User: The target is a DUF2703 domain-containing protein, possibly just one domain of it, and the binder is an antibody Fv.

Target: MIPKIRRLEIEWKHFAVGDATCERCGQTGEALRAAVGELREEFFSLGVKINLTETLLDKTRIAESNEVRMNGVLLDKLLSASVVSTDCPSCGELAGESTCCRAIGIGDKIFEDLPVELIKAAAYRALGVESR

Starting design: VH: QVQLVQSGAEVKKPGSSVKVSCKASGYSSDLPTIHWVRQAPGQGLEWMGEINSQDDKTDYNQRFKGRVTITADESTSTAYMELSSLRSEDTAVYYCARDGIILGKIKVIWGQGTLVTVSS VL: DIVMTQTPLSLSVTPGQPASISCRSSQSVVDSDGDNYLHWYLQKPGQSPQLLIYEASRRVSGVPDRFSGSGSGTDFTLKISRVEAEDVGVYYCMQSLQSPLTFGQGTKLEIK

Co-folded model of the target and the binder:
């Protein structure tokens, strides 16, 4: 029934040391905040609530870094994307060791950070939005 | 265009089971949540449960005490509701419903209903 | 379970006159953000239910503005400012704040 899809709860988990985070997480964070702003504006008149929760991870959980969930569902599942691991020098510098980080693959493209367009596409799937 | 089409009417004996299908087409095929609601003859609406097709999480009305199983098959855009240990009180029209934001508007799409008659 | 109680259960109205249907919940249907998880459905004769109003007062696109919803917490009202023949059917309130989702008993609207 309609009221169950009137919330979009976005959880973003990422590695950080103090106030510092890796380059791909910084880019994703900027894109998430931009996407949330655009989504709030788009759905304001319908009463849809959009919330972003940031969860900081220590280096023991780097494999989960940059995971995004929407209403409990992984963004990669919402987009039917693959998960790959790519070399992550900026996380390696923060962690003090050679490090690979989470990225997503769609077709032939690899996304080490999430652009606004992919975040919005996942949000539309989670909300059951049809715009075509 | 945007439709939920349910399987046809059924006549069942007490103690048996029924499985009703609900096939989505058009915009409705991408909607994540599928609800099942029944209506006994001349009576009101009763929510039976739901499934989120994106993670297969279900939520059931405990009034049915495990007699209801709701499933979804993404490959065919079809949801199913199975009700076991049928009683005469289960005679009702069974509806599926899905909701979403279609072309910028809140919509709830209902199937046409499936009459299930339970009699000896 | 949250019990939804509608009054009246039957209503006979002269065309062009107003109608009012009350829905009371056994406990609050307001979430922590202040939103009322209370909705109104119409089931016309021989048809599936259709959503008219969500969150107590928000009209679904295509629903005439003679339909309005109000109320908060446990006490809600659906009003039809000028009843038309096409408005006949059974009106249900429904709460979606907590599982199980529950409907009122229904209010049958007839033209006299």
């Amino acid at each position: 029934m309609i009221p169950k899809i009137r919330r979009l709860e976005i959880e973003w988990k990422h590695f950080a040391v103090g106030d510092a985070t890796c380059e791909r997480c910084g880019q994703t964070g900027e894109a998430l905040r931009a996407a949330v702003g655009e989504l709030r504006e788009e759905f304001f008149s319908l009463g849809v609530k959009i919330n972003l929760t940031e969860t900081l991870l220590d280096k023991t959980r780097i494999a989960e870094s940059n995971e995004v969930r929407m209403n409990g569902v992984l963004l990669d599942k919402l987009l039917s994307a693959s998960v790959v691991s790519t070399d992550c020098p900026s996380c390696g510098e923060l962690a003090g060791e050679s490090t690979c980080c989470r990225a997503i693959g769609i077709g032939d493209k690899i996304f080490e950070d999430l652009p606004v367009e992919l975040i919005k596409a996942a949000a539309y799937r989670a909300l059951g939005v049809e715009s075509r | 265009q945007v439709q939920l089409v349910q399987s046809g009417a059924e006549v069942k004996k007490p103690g048996s089971s029924v499985k009703v299908s609900c096939k989505a087409s058009g915009y409705s095929s991408d909607l994540p949540t599928i609800h099942w609601v029944r209506q006994a003859p001349g009576q009101g609406l009763e929510w039976m449960g739901e499934i989120n097709s994106q993670d297969d999480k279900t939520d059931y009305n405990q009034r049915f005490k495990g007699r209801v199983t709701i499933t979804a098959d993404e490959s065919t855009s079809t949801a199913y509701m199975e009700l076991s240990s049928l009683r005469s009180e289960d005679t009702a029209v069974y509806y599926c419903a899905r909701d979403g934001i279609i072309l910028g508007k809140i919509k709830v799409i209902w199937g046409q209903g499936t009459l299930v008659t339970v009699s000896s | 379970d949250i019990v939804m109680t509608q009054t009246p259960l039957s209503l006979s109205v002269t065309p062009g006159q107003p109608a009012s249907i009350s829905c009371r919940s056994s406990q609050s249907v307001v979430d922590s953000d202040g939103d009322n998880y209370l909705h109104w459905y119409l089931q016309k004769p021989g048809q599936s239910p259709q959503l008219l109003i969500y969150e107590a007062s928000r009209r679904v696109s295509g629903v005439p503005d003679r339909f309005s919803g109000s109320g908060s917490g446990t006490d809600f009202t659906l009003k039809i400012s000028r009843v038309e023949a096409e408005d006949v059917g059974v009106y249900y309130c429904m709460q979606s704040l907590q599982s199980p989702l529950t409907f009122g008993q229904g209010t049958k609207l007839e033209i006299k």

Where is the site?

Advisor: It spans the target's N-terminal stretch from Met1 to Arg7, the region from Phe43 to Lys49, a patch around Val73 and Leu78, and the C-terminal end from Arg125 to Arg132. Every structure and outcome here is computed, with nothing measured in a lab. Numbering runs sequentially along each chain. Binder residues are marked heavy or light, and all others are the target's.

User: Heavy Gly104Leu replaces a CDR-H3 glycine that only grazes Leu46 and Glu130. Is this mutant predicted to bind more strongly?

Advisor: No, it appears comparable. The leucine rests against Phe43, and light Asp35 gains a salt bridge to Arg7, but these contacts bring no clear benefit. The starting design remains the template, the best design so far, on which each mutant is built.

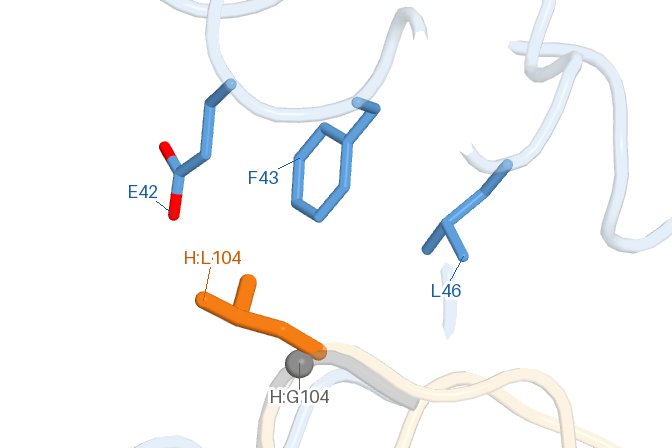
Heavy Gly104Leu is shown with the old residue in gray, the new in orange, and target Glu42, Phe43 and Leu46 in blue. Dashes in these pictures mark polar contacts in a single prediction; the text counts only contacts that most of the models share.

User: In heavy Asp30Gly + heavy Asp55Glu + light Asp33Glu, the original aspartates respectively sit against the like-charged Glu130, touch Val73 and pair with Arg7. Is this mutant expected to bind less well than the template?

Advisor: No, about as well, so the template stays. The glycine has no steady contact, while both glutamates keep the aspartates' partners. Those two positions seem to tolerate a longer acid.

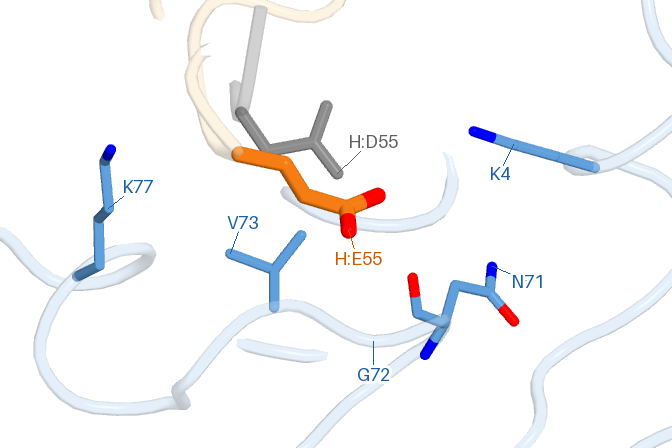
Heavy Asp55Glu is shown near target Lys4, Val73 and Lys77.

User: Heavy Gln54Phe changes a CDR-H2 residue that touches Val73 and hydrogen-bonds to the Arg125 backbone. Is predicted binding better, worse or the same?

Advisor: Better, and this becomes the template. The phenylalanine lies against Leu78 and Arg125. Heavy Arg98 also gains a hydrogen bond to the Gly128 backbone, and heavy Ile101 reaches Leu127. Covering a leucine and the hydrocarbon stem of an arginine with a ring probably outweighs the lost hydrogen bond.

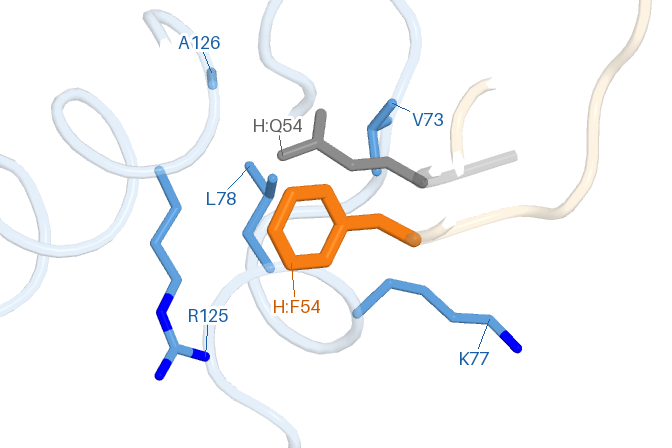
Heavy Gln54Phe is shown with target Val73, Leu78 and Arg125.

User: Consider heavy Phe54Met + heavy Ile101Ala + light Ser96Asn. The phenylalanine covers Leu78 and Arg125, and the serine touches Pro3. The CDR-H3 isoleucine nestles among Phe43, Leu46, Leu127 and Val129, its backbone bonded to Gly128 and Glu130. Where does this mutant stand in predicted binding?

Advisor: Far behind the template, which is kept. It cannot be placed reliably on the target, so its contacts are unknown. Alanine would leave the hydrophobic pocket underfilled, a plausible cause, but the other substitutions may contribute.

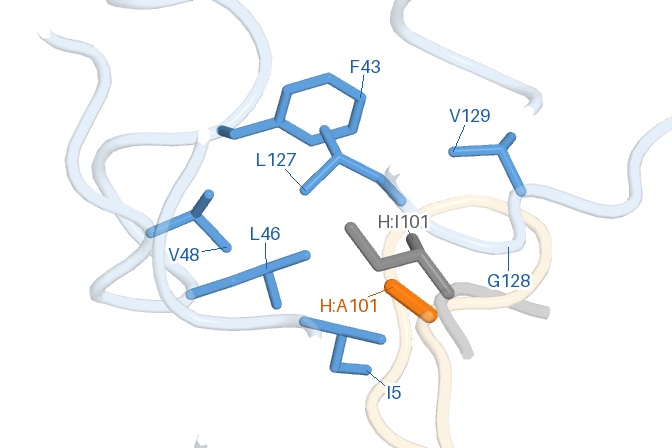
Heavy Ile101Ala is laid onto the earlier design's pose, beside target Phe43, Leu46, Leu127 and Val129.

User: In heavy Asp55Met + light Asp31Ser + light Arg58Trp, the old residues respectively touch Val73, form a salt bridge with Arg7, and skim Ser45, Leu46 and Gly47. Is stronger binding predicted?

Advisor: No, it appears weaker, and the template stays. The methionine still touches Val73 and the tryptophan leans on Leu46 and Gly47, but the serine hardly reaches Arg7. Losing that salt bridge may cost more than the added packing returns, though the effects are not separated.

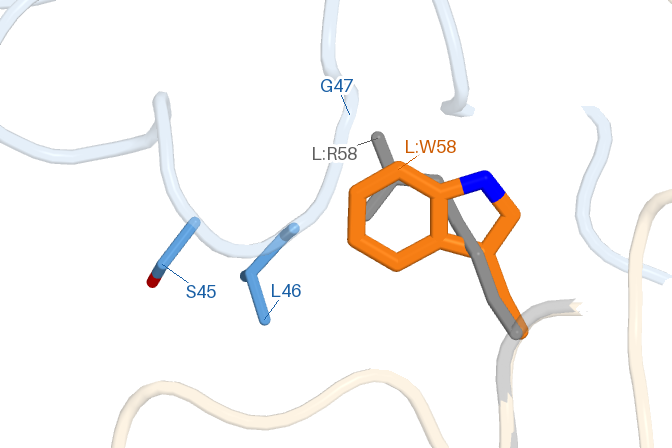
Light Arg58Trp is shown with target Ser45, Leu46 and Gly47.

User: Light Arg58Phe alone replaces that same loosely engaged CDR-L2 arginine. Is this mutant expected to bind less well?

Advisor: No, it is predicted to bind better and is carried forward. The phenylalanine settles against Arg6, although light Tyr54 loses its hydrogen bond to Leu46. Farther away, heavy Tyr27 gains packing and a backbone hydrogen bond with Glu130, and heavy Asp30 meets Arg125. A neutral ring that reaches Arg6 probably suits it better than another positive charge nearby.

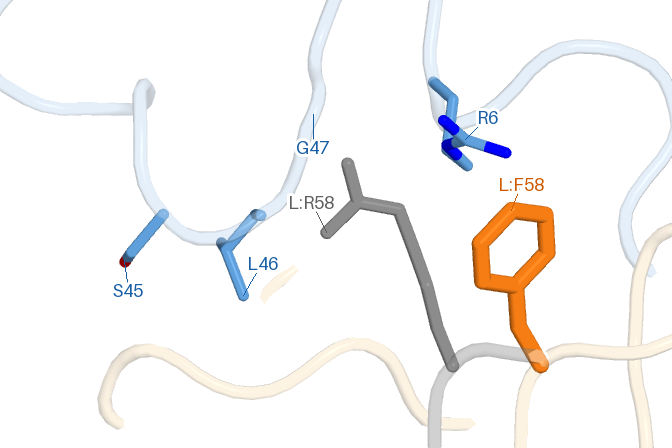
Light Arg58Phe is shown with target Arg6, Ser45, Leu46 and Gly47.

User: In heavy His35Trp + heavy Asn52Tyr + heavy Gly104Ile, the histidine contacts Met1, the asparagine brushes Val73 and the glycine brushes Leu46. Is predicted binding better, worse or the same?

Advisor: Much worse, so none is kept. The tyrosine contacts Val73 and bonds to the Ala126 backbone, and the isoleucine only brushes Leu46. The tryptophan loses hold of Met1, and heavy Tyr27 lets go of Glu130. A bulky ring may crowd the space around Met1, but no single substitution can be blamed.

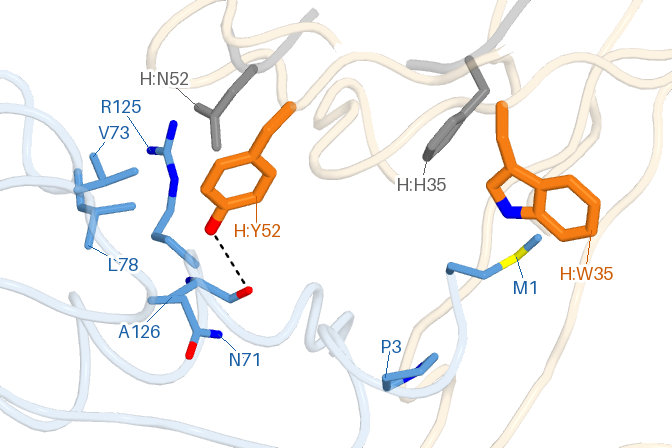
Heavy His35Trp + heavy Asn52Tyr is shown with target Met1, Pro3, Val73 and Ala126.

User: Take heavy Asp56Gly + heavy Asp99Glu + heavy Lys105Glu. Heavy Asp56 has no steady contact, heavy Asp99 in CDR-H3 touches Met1 and Ile2, and heavy Lys105 grazes Leu46. Where does predicted binding stand?

Advisor: Ahead of the template, so all three are carried forward. Heavy Glu99 now reaches Pro3 and Ile5 as well as Met1 and Ile2, while the other two gain no contacts. The longer side chain may fit the target's N-terminus better, but the credit belongs to the set.

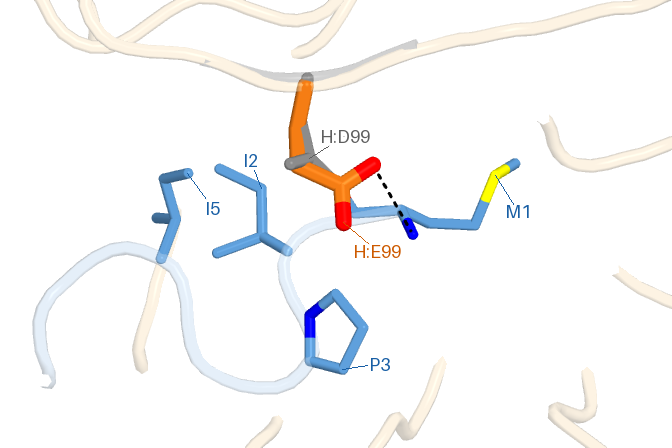
Heavy Asp99Glu is shown with target Met1, Ile2, Pro3 and Ile5.

User: Heavy Gly100Val changes a CDR-H3 glycine in faint contact with Ile5, Leu127 and Gly128. Is the mutant predicted to bind more strongly?

Advisor: No, it appears to bind far more weakly, and the glycine stays. The valine touches Glu130, but heavy Tyr27 loses Glu130 and heavy Asp30 loses its packing with Arg125. A branched side chain probably lacks room here and shifts the neighbouring loop.

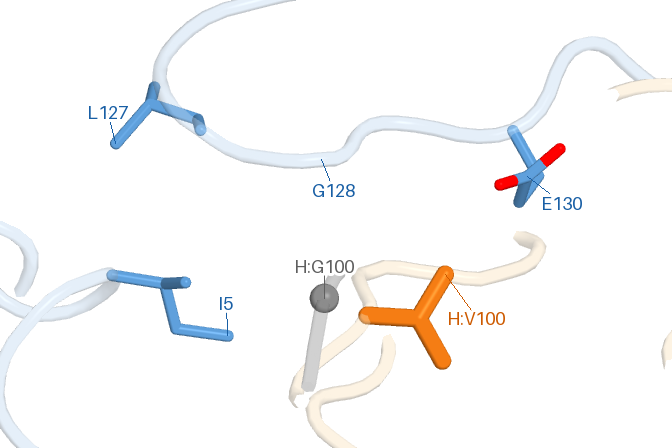
Heavy Gly100Val is shown with target Ile5, Leu127, Gly128 and Glu130.

User: Heavy Ile101Asn replaces the isoleucine among Phe43, Leu46, Leu127 and Val129. Is this mutant expected to bind less well?

Advisor: Yes, far less well, so it is dropped. The asparagine keeps the backbone bonds to Gly128 and Glu130 and adds one to Leu127, but packs only against Phe43 and Val129. Heavy Leu103 also loses its backbone bond to Glu130. A polar amide is probably a poor filling for this hydrophobic pocket.

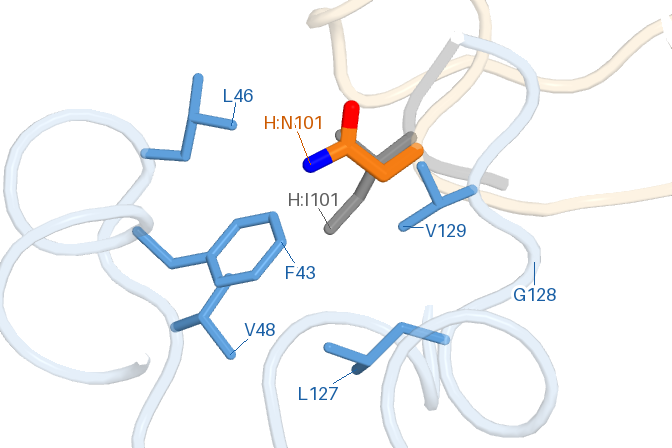
Heavy Ile101Asn is shown with target Phe43, Leu46, Leu127 and Val129.

User: Heavy Gly100Arg returns to the glycine beside Ile5, Leu127 and Gly128. Is predicted binding better, worse or the same?

Advisor: Much worse, leaving the template unchanged. No dependable arrangement of the complex emerges, so there are no contacts to interpret. Together with valine, this suggests that the position needs glycine's small size or backbone freedom.

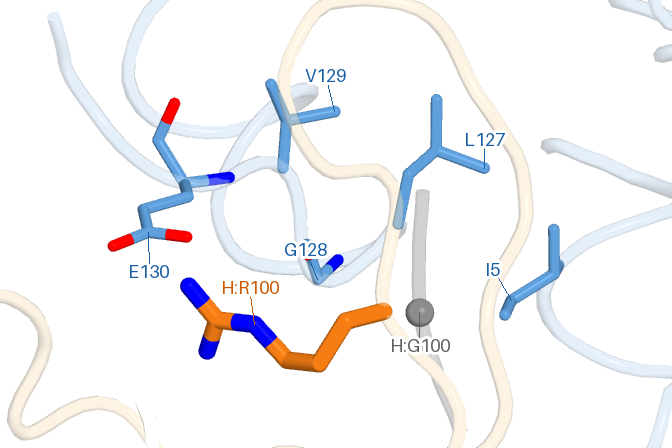
Heavy Gly100Arg is shown with target Ile5, Leu127, Gly128 and Glu130.

User: Heavy Phe54Trp enlarges the ring lying against Leu78 and Arg125. Where does this mutant stand in predicted binding?

Advisor: About level with the template, which keeps phenylalanine. Tryptophan covers the same residues, suggesting that either aromatic serves this patch and that extra size adds little.

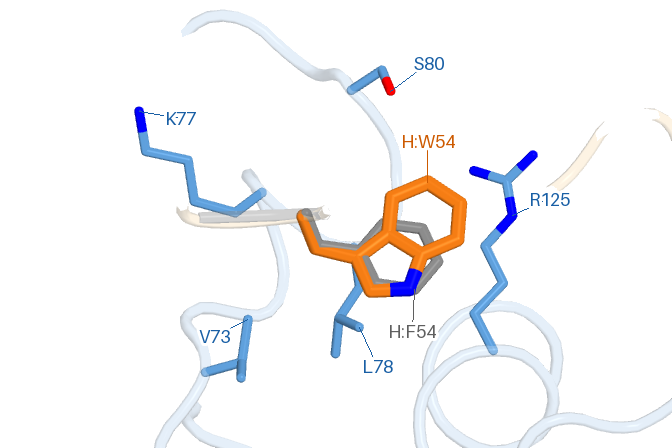
Heavy Phe54Trp is shown with target Val73, Leu78 and Arg125.

User: In heavy Tyr27Val + light Tyr54Lys + light Leu101Ile, the heavy tyrosine lies along Glu130, Ser131 and Arg132, the light tyrosine touches Ile2 and Arg6, and the leucine touches Met1. Is stronger binding predicted?

Advisor: No, it appears far weaker, and the template stays. The valine retains only Arg132, the lysine merely grazes Leu46, and the isoleucine shifts to Ile2. Heavy Glu99 also loses Met1. Stripping aromatic packing from both ends of the target probably hurts, though each substitution's share is unknown.

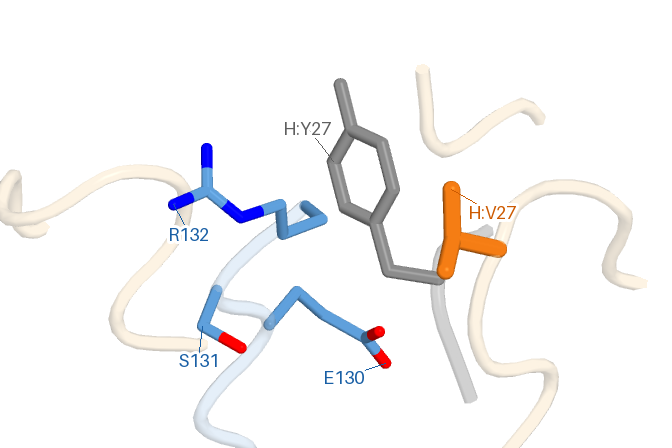
Heavy Tyr27Val is shown with target Glu130, Ser131 and Arg132.

User: Heavy Asp30Glu lengthens a CDR-H1 acid that now forms a salt bridge with Arg125. Is the mutant expected to bind less well?

Advisor: Yes, less well, so aspartate stays. Glutamate preserves the salt bridge, but heavy Tyr27 loses its packing and backbone hydrogen bond with Glu130. The extra length may nudge the loop out of position.

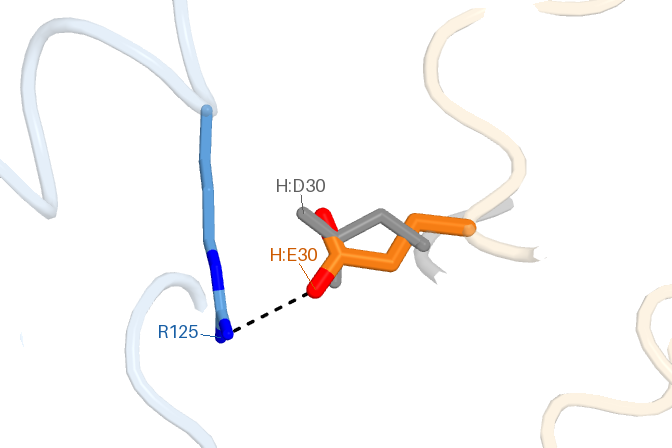
Heavy Asp30Glu is shown with target Arg125.

User: Light His39Val replaces a CDR-L1 histidine resting against Ile2. Is predicted binding better, worse or the same?

Advisor: Worse, and the histidine is kept. The valine scarcely reaches Pro3, while heavy Glu99 loses Met1 and light Tyr54 loses Ile2. The smaller side chain likely loosens the cradle around the target's N-terminus.

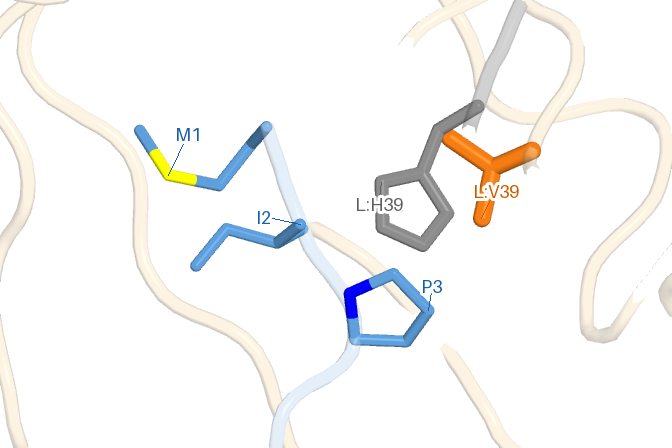
Light His39Val is shown with target Met1, Ile2 and Pro3.

User: Heavy Asp30Leu puts a nonpolar residue in place of the acid paired with Arg125. Where does predicted binding stand?

Advisor: Behind the template, which is retained. Leucine finds no steady partner, and the hydrogen bonds from heavy Tyr27 to Glu130 and heavy Arg98 to Gly128 disappear. Since glutamate also falls short, both charge and length seem to matter. Glycine is tolerated in an earlier combination, but on a template without this salt bridge.

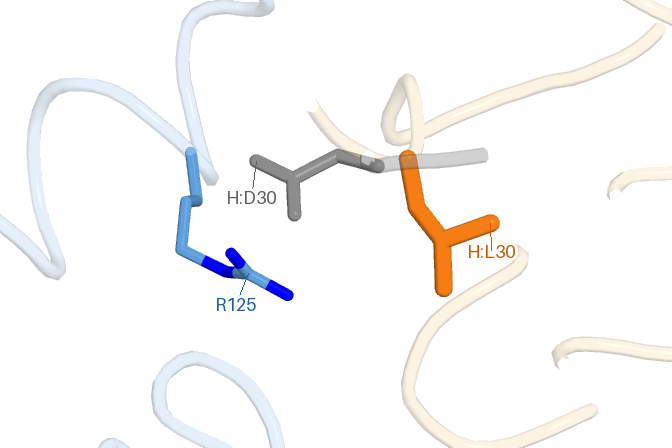
Heavy Asp30Leu is shown with target Arg125.

User: Which design is best overall?

Advisor: The one carrying heavy Gln54Phe + heavy Asp56Gly + heavy Asp99Glu + heavy Lys105Glu + light Arg58Phe. It is predicted to bind far better than the starting design, with a confidently modelled interface.

Final design: VH: QVQLVQSGAEVKKPGSSVKVSCKASGYSSDLPTIHWVRQAPGQGLEWMGEINSFDGKTDYNQRFKGRVTITADESTSTAYMELSSLRSEDTAVYYCAREGIILGEIKVIWGQGTLVTVSS VL: DIVMTQTPLSLSVTPGQPASISCRSSQSVVDSDGDNYLHWYLQKPGQSPQLLIYEASFRVSGVPDRFSGSGSGTDFTLKISRVEAEDVGVYYCMQSLQSPLTFGQGTKLEIK

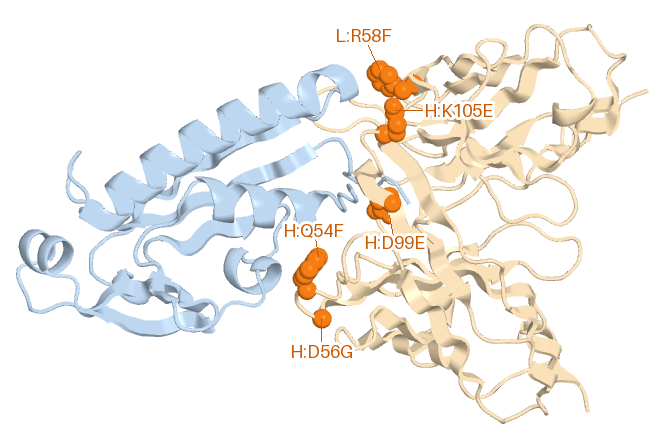
The whole final complex is shown with the target in pale blue, the binder in pale orange, and side chains that differ from the start as orange spheres.

User: What does this target want from a binder?

Advisor: The predictions favor holding both ends of the target. At its N-terminus, heavy His35, heavy Glu99, light His39 and light Tyr54 fit around Met1 and Ile2. Toward its C-terminus, heavy Ile101 supplies a hydrophobic side chain to the pocket of Phe43, Leu46, Leu127 and Val129, next to a glycine at heavy 100. The CDR-H3 backbone pairs with the tail, and heavy Tyr27 lies along it.

Around these anchors, they favor an aromatic at heavy 54 against Leu78 and Arg125, phenylalanine at light 58 against Arg6, a short acid at heavy 30 for Arg125, and acids at light 31, 33 and 35 facing Arg7.

They disfavor added bulk at heavy 100, a polar residue at heavy 101, a smaller one at light 39, and a longer or nonpolar one at heavy 30. Less certainly, because the evidence comes from combined substitutions, they also argue against enlarging heavy His35, shrinking heavy Ile101, or giving up the tyrosines at heavy 27 and light 54.